User: A tryptophan on a strand of the DUF669 domain-containing protein lies amid the charged residues of the site in question.

Target: MDNFMEYGWEDEIVNEGGDFVPLPEGDYDFTVSKFERTRYEGSAKMPSCNMAKVTFTIWGAEDSVEITENFFLCNKFERKLSALFLALGLKKHGEPLKMNWNAITGKKGKCHVYVDNYKNKDGEDRQCNKIKKLYAYDENVTTVQPAQMQTPQYSQPAQTGGWKAGAF

Starting minibinder: GSSDRPGAFDFEATELAMKSGTFMESAEGQRLYAEFRRYAARDSEAIRQSPEFRAFQRELFRALRENFEREREAARRAQ

Predicted structure:
């Protein structure tokens, strides 16, 4: 169901759109924000099969981006399926898993994200983020963190001014 | 610091993250969720760009990350 709303001739508009700036390459926390069951219809290279469209929200320092990935339910991509469930803490290493797709929404994990360059349908150069790797839930990975600012200044009276030069 | 992105706050995904796991089990989580709901009820581009909202967003994202780290550490110990 499309999210369509007609405006009246005198309705106010505010949204001007903004330039999308992708997250810099790095390691980030994510949340699985939604999931859709669908069907891959096939091609000369691969028969049709069930497909999951999984949307990840990637948490940057003060922003977030959405990345949607296709997961084909077939033996050819079993390692990618296993990596997903390992990343979400739903699969244990070395143990078989009966997949439960209803359990993935809201699950959290860590991933490596990079910037991909492409051309859109109008031939314009564009950038987007893509996931290079989903880390297993038990991997120790340091991710990008928000800047912490509890007080603007709490330094002593200005007896040593030099060691505050790096503060925002 | 050149990755400032005005207006890029995803209320639906953020609410899901807050409602998932153990975030809402603490007084801090409950307080932040109540404040989140007030912003969601009055959402506008002007509010999203306000210094007050950006400060709230930073506090919320920090709290979510800290809670996620606690959840992962607890799961690792249970193995």
């Amino acid at each position: 169901m499309d999210n369509f709303m007609e405006y009246g001739w005198e309705d106010e508009i505010v949204n001007e759109g903004g330039d999308f700036v992708p997250l810099p390459e790095g390691d980030y926390d994510f949340t699985v924000s939604k999931f859709e069951r669908t069907r891959y219809e096939g091609s000369a290279k691969m028969p049709s099969c069930n497909m999951a469209k999984v949307t990840f929200t990637i948490w940057g320092a003060e922003d977030s981006v959405e990345i949607t990935e296709n997961f084909f339910l077939c033996n050819k991509f079993e390692r990618k399926l296993s990596a997903l469930f390992l990343a979400l803490g739903l699969k244990k290493h070395g143990e078989p898993l009966k997949m439960n797709w209803n359990a993935i929404t809201g699950k959290k994990g860590k991933c490596h994200v990079y910037v991909d360059n492409y051309k859109n349908k109008d031939g314009e150069d564009r950038q987007c983020n893509k996931i290079k790797k989903l880390y297993a839930y038990d991997e120790n990975v340091t991710t990008v963190q928000p800047a912490q600012m509890q007080t603007p200044q709490y330094s002593q009276p200005a007896q040593t001014g030099g060691w505050k030069a790096g503060a925002f | 610091g050149s990755s400032d992105r005005p207006g890029a706050f995803d209320f639906e995904a953020t609410e899901l993250a807050m409602k998932s796991g153990t975030f809402m089990e603490s007084a801090e989580g409950q307080r932040l969720y109540a404040e989140f709901r007030r912003y969601a009820a009055r959402d506008s581009e002007a509010i999203r760009q306000s210094p007050e909202f950006r400060a709230f967003q930073r506090e919320l994202f920090r709290a979510l990350r800290e809670n996620f780290e606690r959840e992962r550490e607890a799961a690792r110990r249970a193995q």

How are mutations judged?

Advisor: All structures and effects on binding here are computed, not measured. Each step is compared with the reference, the best design so far.

User: Were the binder to carry R5A/R65F/F68W, how would it fare?

Advisor: Likely far worse, with no reliable pose. In the reference, binder R5 forms a salt bridge with target D63, while R65 and F68 on helix 4 rest against target Q145 and K108 respectively. Any of the mutations could be responsible.

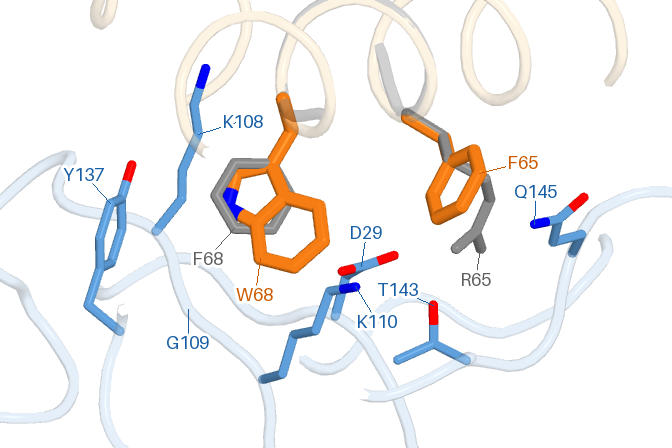
R65F/F68W overlaid on the earlier pose near target K108 and Q145, with old side chains gray, new ones orange and target residues blue. Each close-up shows one of several predicted models, with close polar atoms joined by dashes; only those that persist from model to model count as bonds in the text.

User: Is binding better after E69R?

Advisor: No, it is predicted to be worse. Binder E69, on helix 4, pairs with target K110 despite the nearby acid D29. Arginine finds no lasting partner and the binder shifts, suggesting that the salt bridge outweighs that repulsion.

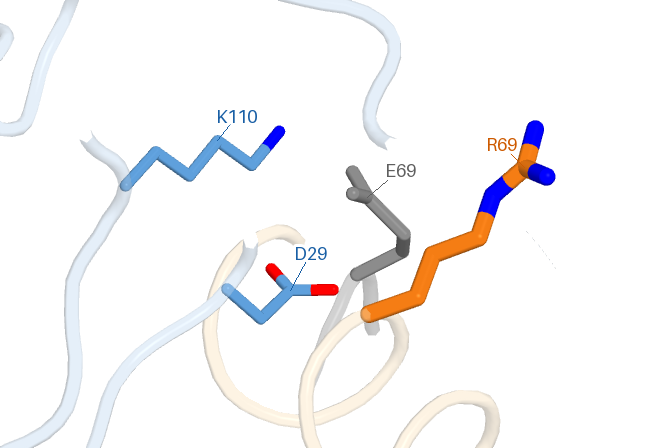
E69R beside target D29 and K110.

User: How does A13L/L16D/R76M fare?

Advisor: Far worse in prediction, and its placement is uncertain. On helix 1, A13 originally touches target T57, and L16 covers target S33, T105 and G106; binder R76 is peripheral. Crowding or burying a charge could explain the loss.

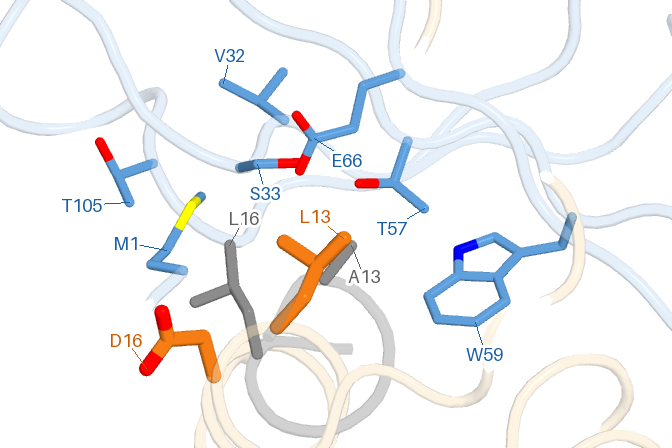
A13L/L16D near target S33, T57 and T105.

User: What happens to binding with G7L/T14I?

Advisor: It probably deteriorates. The binder's loop residue G7 has no stable partner, and T14 on helix 1 only grazes target W59. Without a dependable pose for the variant, the cause is unclear.

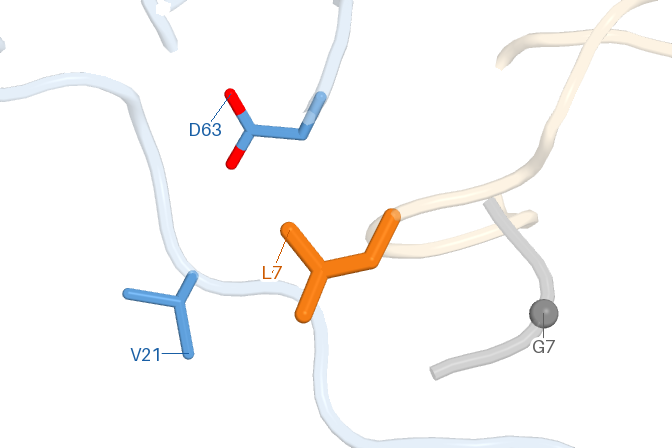
G7L overlaid on the earlier pose near target V21 and D63.

User: How would T14I fare alone?

Advisor: Likely worse than the reference. Isoleucine lies more fully against target W59 than threonine does, so the contacts don't explain the decline.

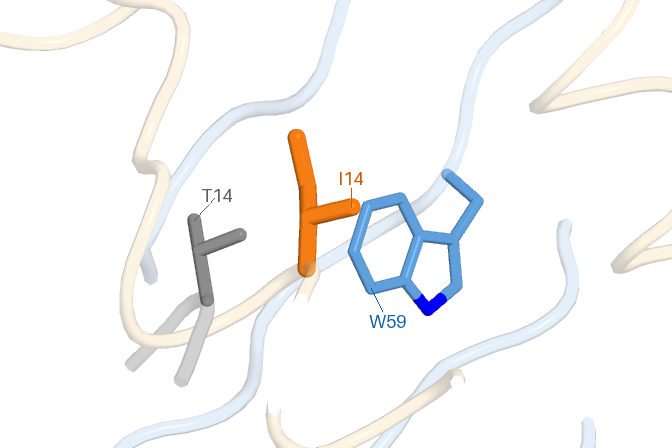
T14I beside target W59.

User: Is binding better after E71R/R76L, or not?

Advisor: It is predicted to be far worse, with no trustworthy pose. On helix 4, E71 pairs with target K108, while R76 merely brushes the target loop around E139. Facing lysine with another positive charge is the likelier culprit, though it isn't isolated.

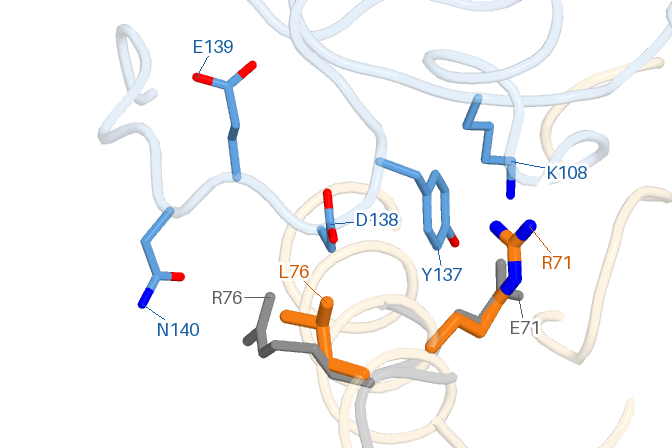
E71R/R76L overlaid on the earlier pose near target K108 and E139.

User: Briefly, how does S20T compare?

Advisor: It is expected to fare about equally. In this binder loop, threonine keeps serine's contact with target G106 and the backbone hydrogen bond to K108, so the extra methyl seems tolerated.

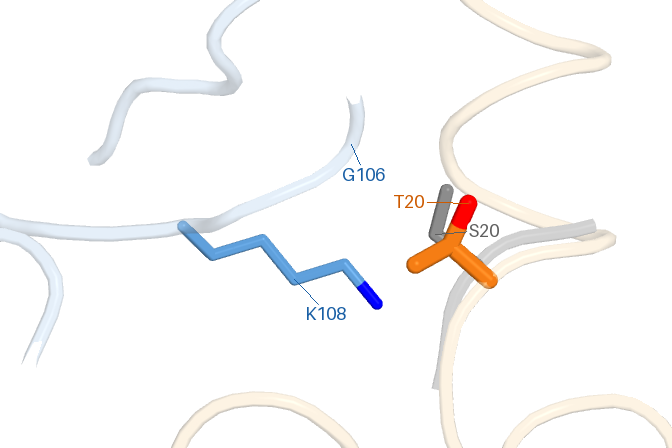
S20T beside target G106 and K108.

User: What happens when the binder carries R76H?

Advisor: Binding probably stays level. Histidine settles against target D138, which arginine only skims, apparently adding little at this end of helix 4.

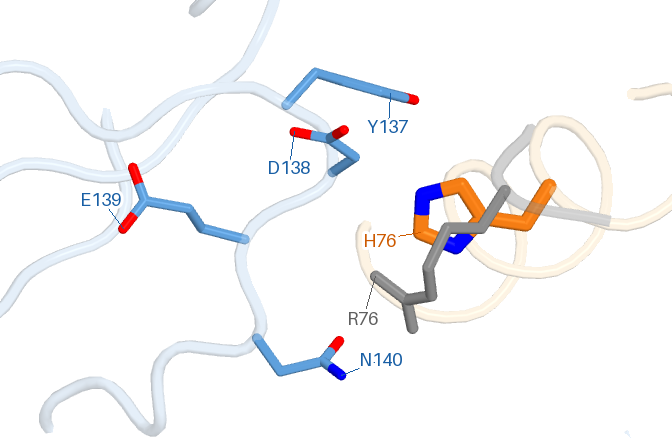
R76H near target D138, E139 and N140.

User: Were the binder to carry T14W/F61K, how would it do?

Advisor: Likely far worse, with no clear placement. Binder F61, on helix 4, lies against target W59, E62 and D63. Lysine removes that aromatic surface, while tryptophan at binder position 14 may crowd the same W59.

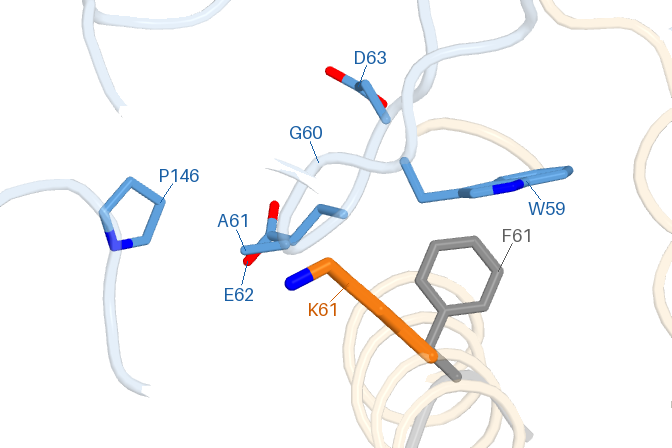
F61K near target W59, E62 and D63.

User: Does R5I/S20E make binding better?

Advisor: No, the prediction is worse. Binder E20 gains a salt bridge to target K107, but isoleucine gives up arginine's bridge to target D63 and its hydrogen bonds to the V21 and P22 backbone. The binder shifts, and those losses may outweigh the gain.

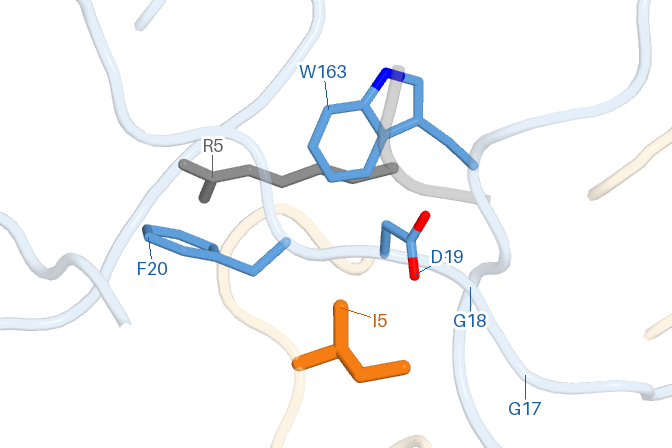
R5I near target D19 and F20, with the old binder overlaid on the new pose.

User: How does A75S compare with the reference?

Advisor: About equally, as modelled. Alanine on helix 4 leans on target Y137 and serine hardly reaches it, suggesting that this contact matters little.

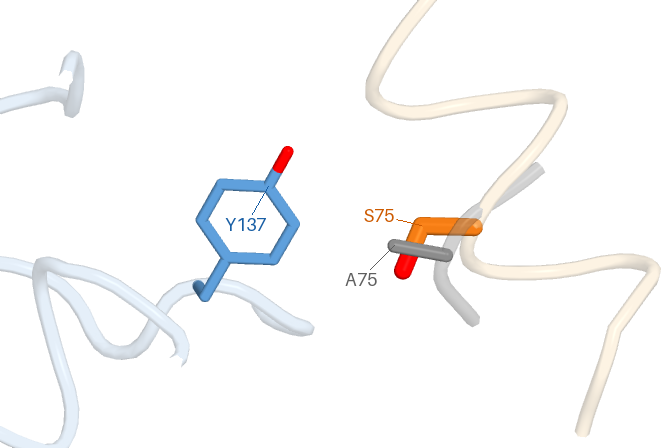
A75S beside target Y137.

User: What becomes of binding with A17E/R58H/N67H?

Advisor: It probably deteriorates sharply, and no pose is convincing. In the reference, binder A17 nestles against target W59, R58 pairs with target E62, and N67 grazes target K108. Burying glutamate or losing the salt bridge could each hurt.

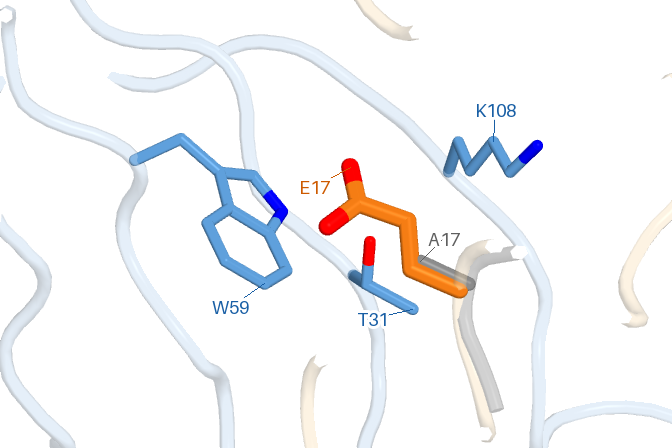
A17E overlaid on the earlier pose near target T31, W59 and K108.

User: How would the binder fare with R5T/D10Q/L16H?

Advisor: Likely far worse, with its position unresolved. D10Q removes an acid near target E66, but R5T sacrifices the bridge to target D63, and L16H puts a polar ring where leucine meets target S33. Their effects can't be separated.

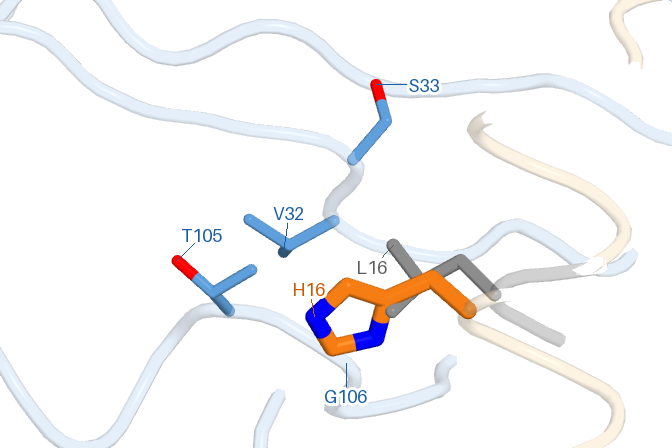
L16H near target S33, T105 and G106.

User: Is binding better after F68Y/E71R?

Advisor: No, it is computed to be far worse, without a credible pose. Binder F68 sits against target D29 and K108 through K110, where a hydroxyl might not fit. Both variants carrying E71R fare badly, hinting that the acid facing target K108 matters.

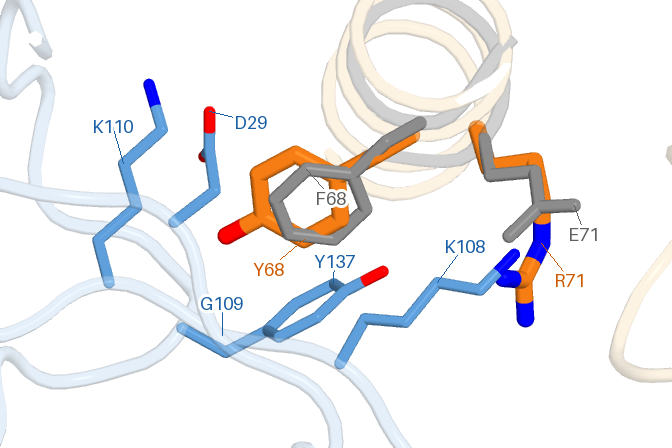
F68Y/E71R overlaid on the earlier pose near target D29, K108 and K110.

User: In short, how does D10N/A13H fare?

Advisor: Better in prediction, so it replaces the starting design as the reference. The binder's loop residue D10 holds a like charge near target E66, whereas asparagine hydrogen-bonds to it. Binder H13 also bonds to E66 and touches target S33, replacing alanine's contact with T57. Trading repulsion for hydrogen bonds plausibly helps, though neither mutation is tested alone.

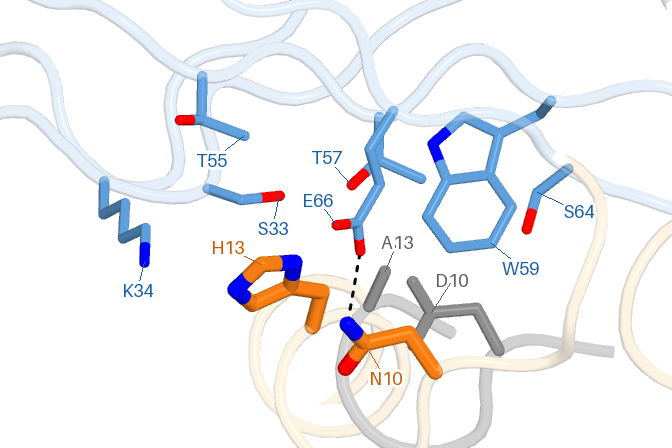
D10N/A13H near target S33, T57 and E66.

User: What happens to binding with S20T/F36L/I47Q?

Advisor: It probably improves, and all three are carried forward. Binder T20 keeps serine's contacts with target G106 and K108. Positions 36 and 47, on helices 2 and 3, have no lasting target contact before or after, and binder L16 loses touch with target T105. The contacts don't account for the gain.

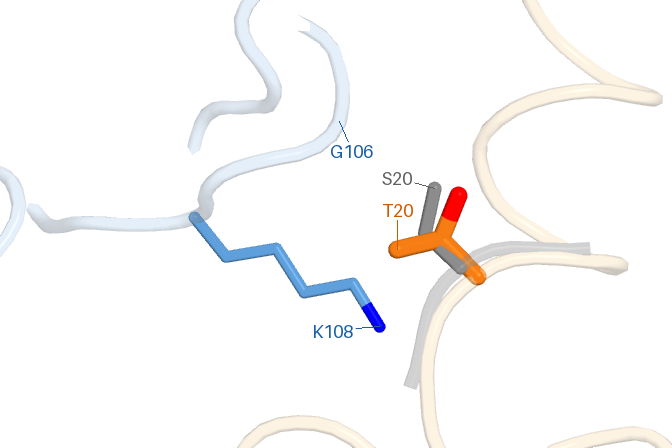
S20T beside target G106 and K108.

User: Were the binder to carry Q57R, how would it fare?

Advisor: Likely better, making it the new reference. On helix 4, arginine keeps glutamine's hydrogen bond to the target's E62 backbone, lies along that residue and forms a salt bridge with D63. Binder R54 meanwhile trades its own bridge to D63 for contact with E62. A long, positive side chain seems to suit this acidic loop.

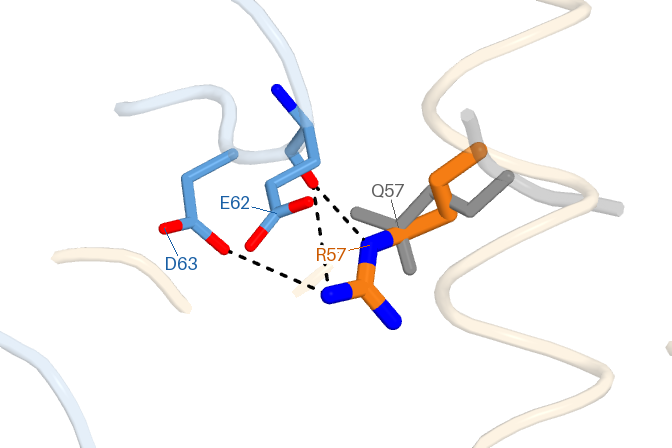
Q57R beside target E62 and D63.

User: Is binding better after G7I/E25S/F61K, or not?

Advisor: It is predicted to be far worse. Binder loop positions 7 and 25 make little or no contact either way. Binder K61 still touches target W59 and hydrogen-bonds to the G60 backbone, but loses phenylalanine's contacts with target A61 through S64. The pose moves, and binder R57 loses its bridge to target D63. Both variants with F61K do badly, which implicates the lost ring without isolating it.

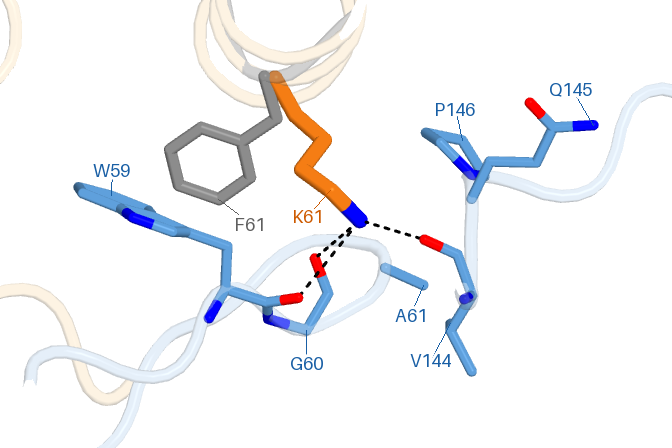
F61K near target W59 and G60, with the old binder overlaid on the new pose.

User: Which design is best overall?

Advisor: The one carrying D10N/A13H/S20T/F36L/I47Q/Q57R, predicted to bind far better than the start, with a confidently modelled interface.

Final design: GSSDRPGAFNFEHTELAMKTGTFMESAEGQRLYAELRRYAARDSEAQRQSPEFRAFRRELFRALRENFEREREAARRAQ

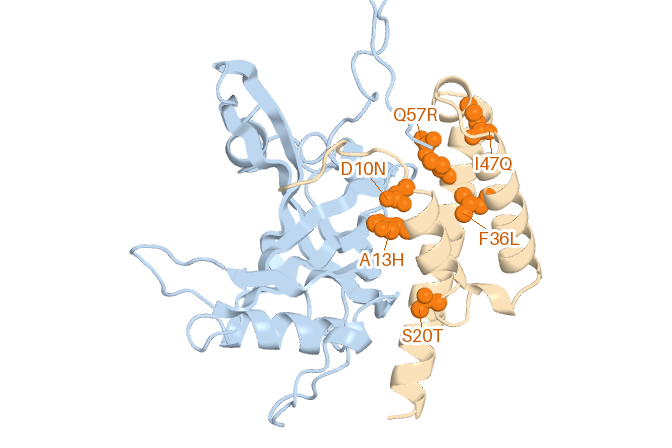
The final complex, with the target pale blue, the binder pale orange and side chains that differ from the start as orange spheres.

User: What does this target want from a binder?

Advisor: The predictions favor nonpolar cover for target W59, supplied by a small A17 on helix 1 and by F61, L64 and F68 on helix 4. Around it, they favor complementary charges: binder R57 and R58 at the target's acidic E62 and D63, and binder E69 and E71 at target K110 and K108. Target E66 appears to prefer hydrogen-bond donors, here binder N10 and H13, to a nearby acid. Serine or threonine serves at binder position 20, and positions 75 and 76 tolerate the changes tried.

They disfavor arginine at binder position 69 and isoleucine at 14. With less certainty, since these mutations come only in combinations, they also argue against reversing the charge of binder E71, putting lysine at 61, making L16 polar or replacing R5.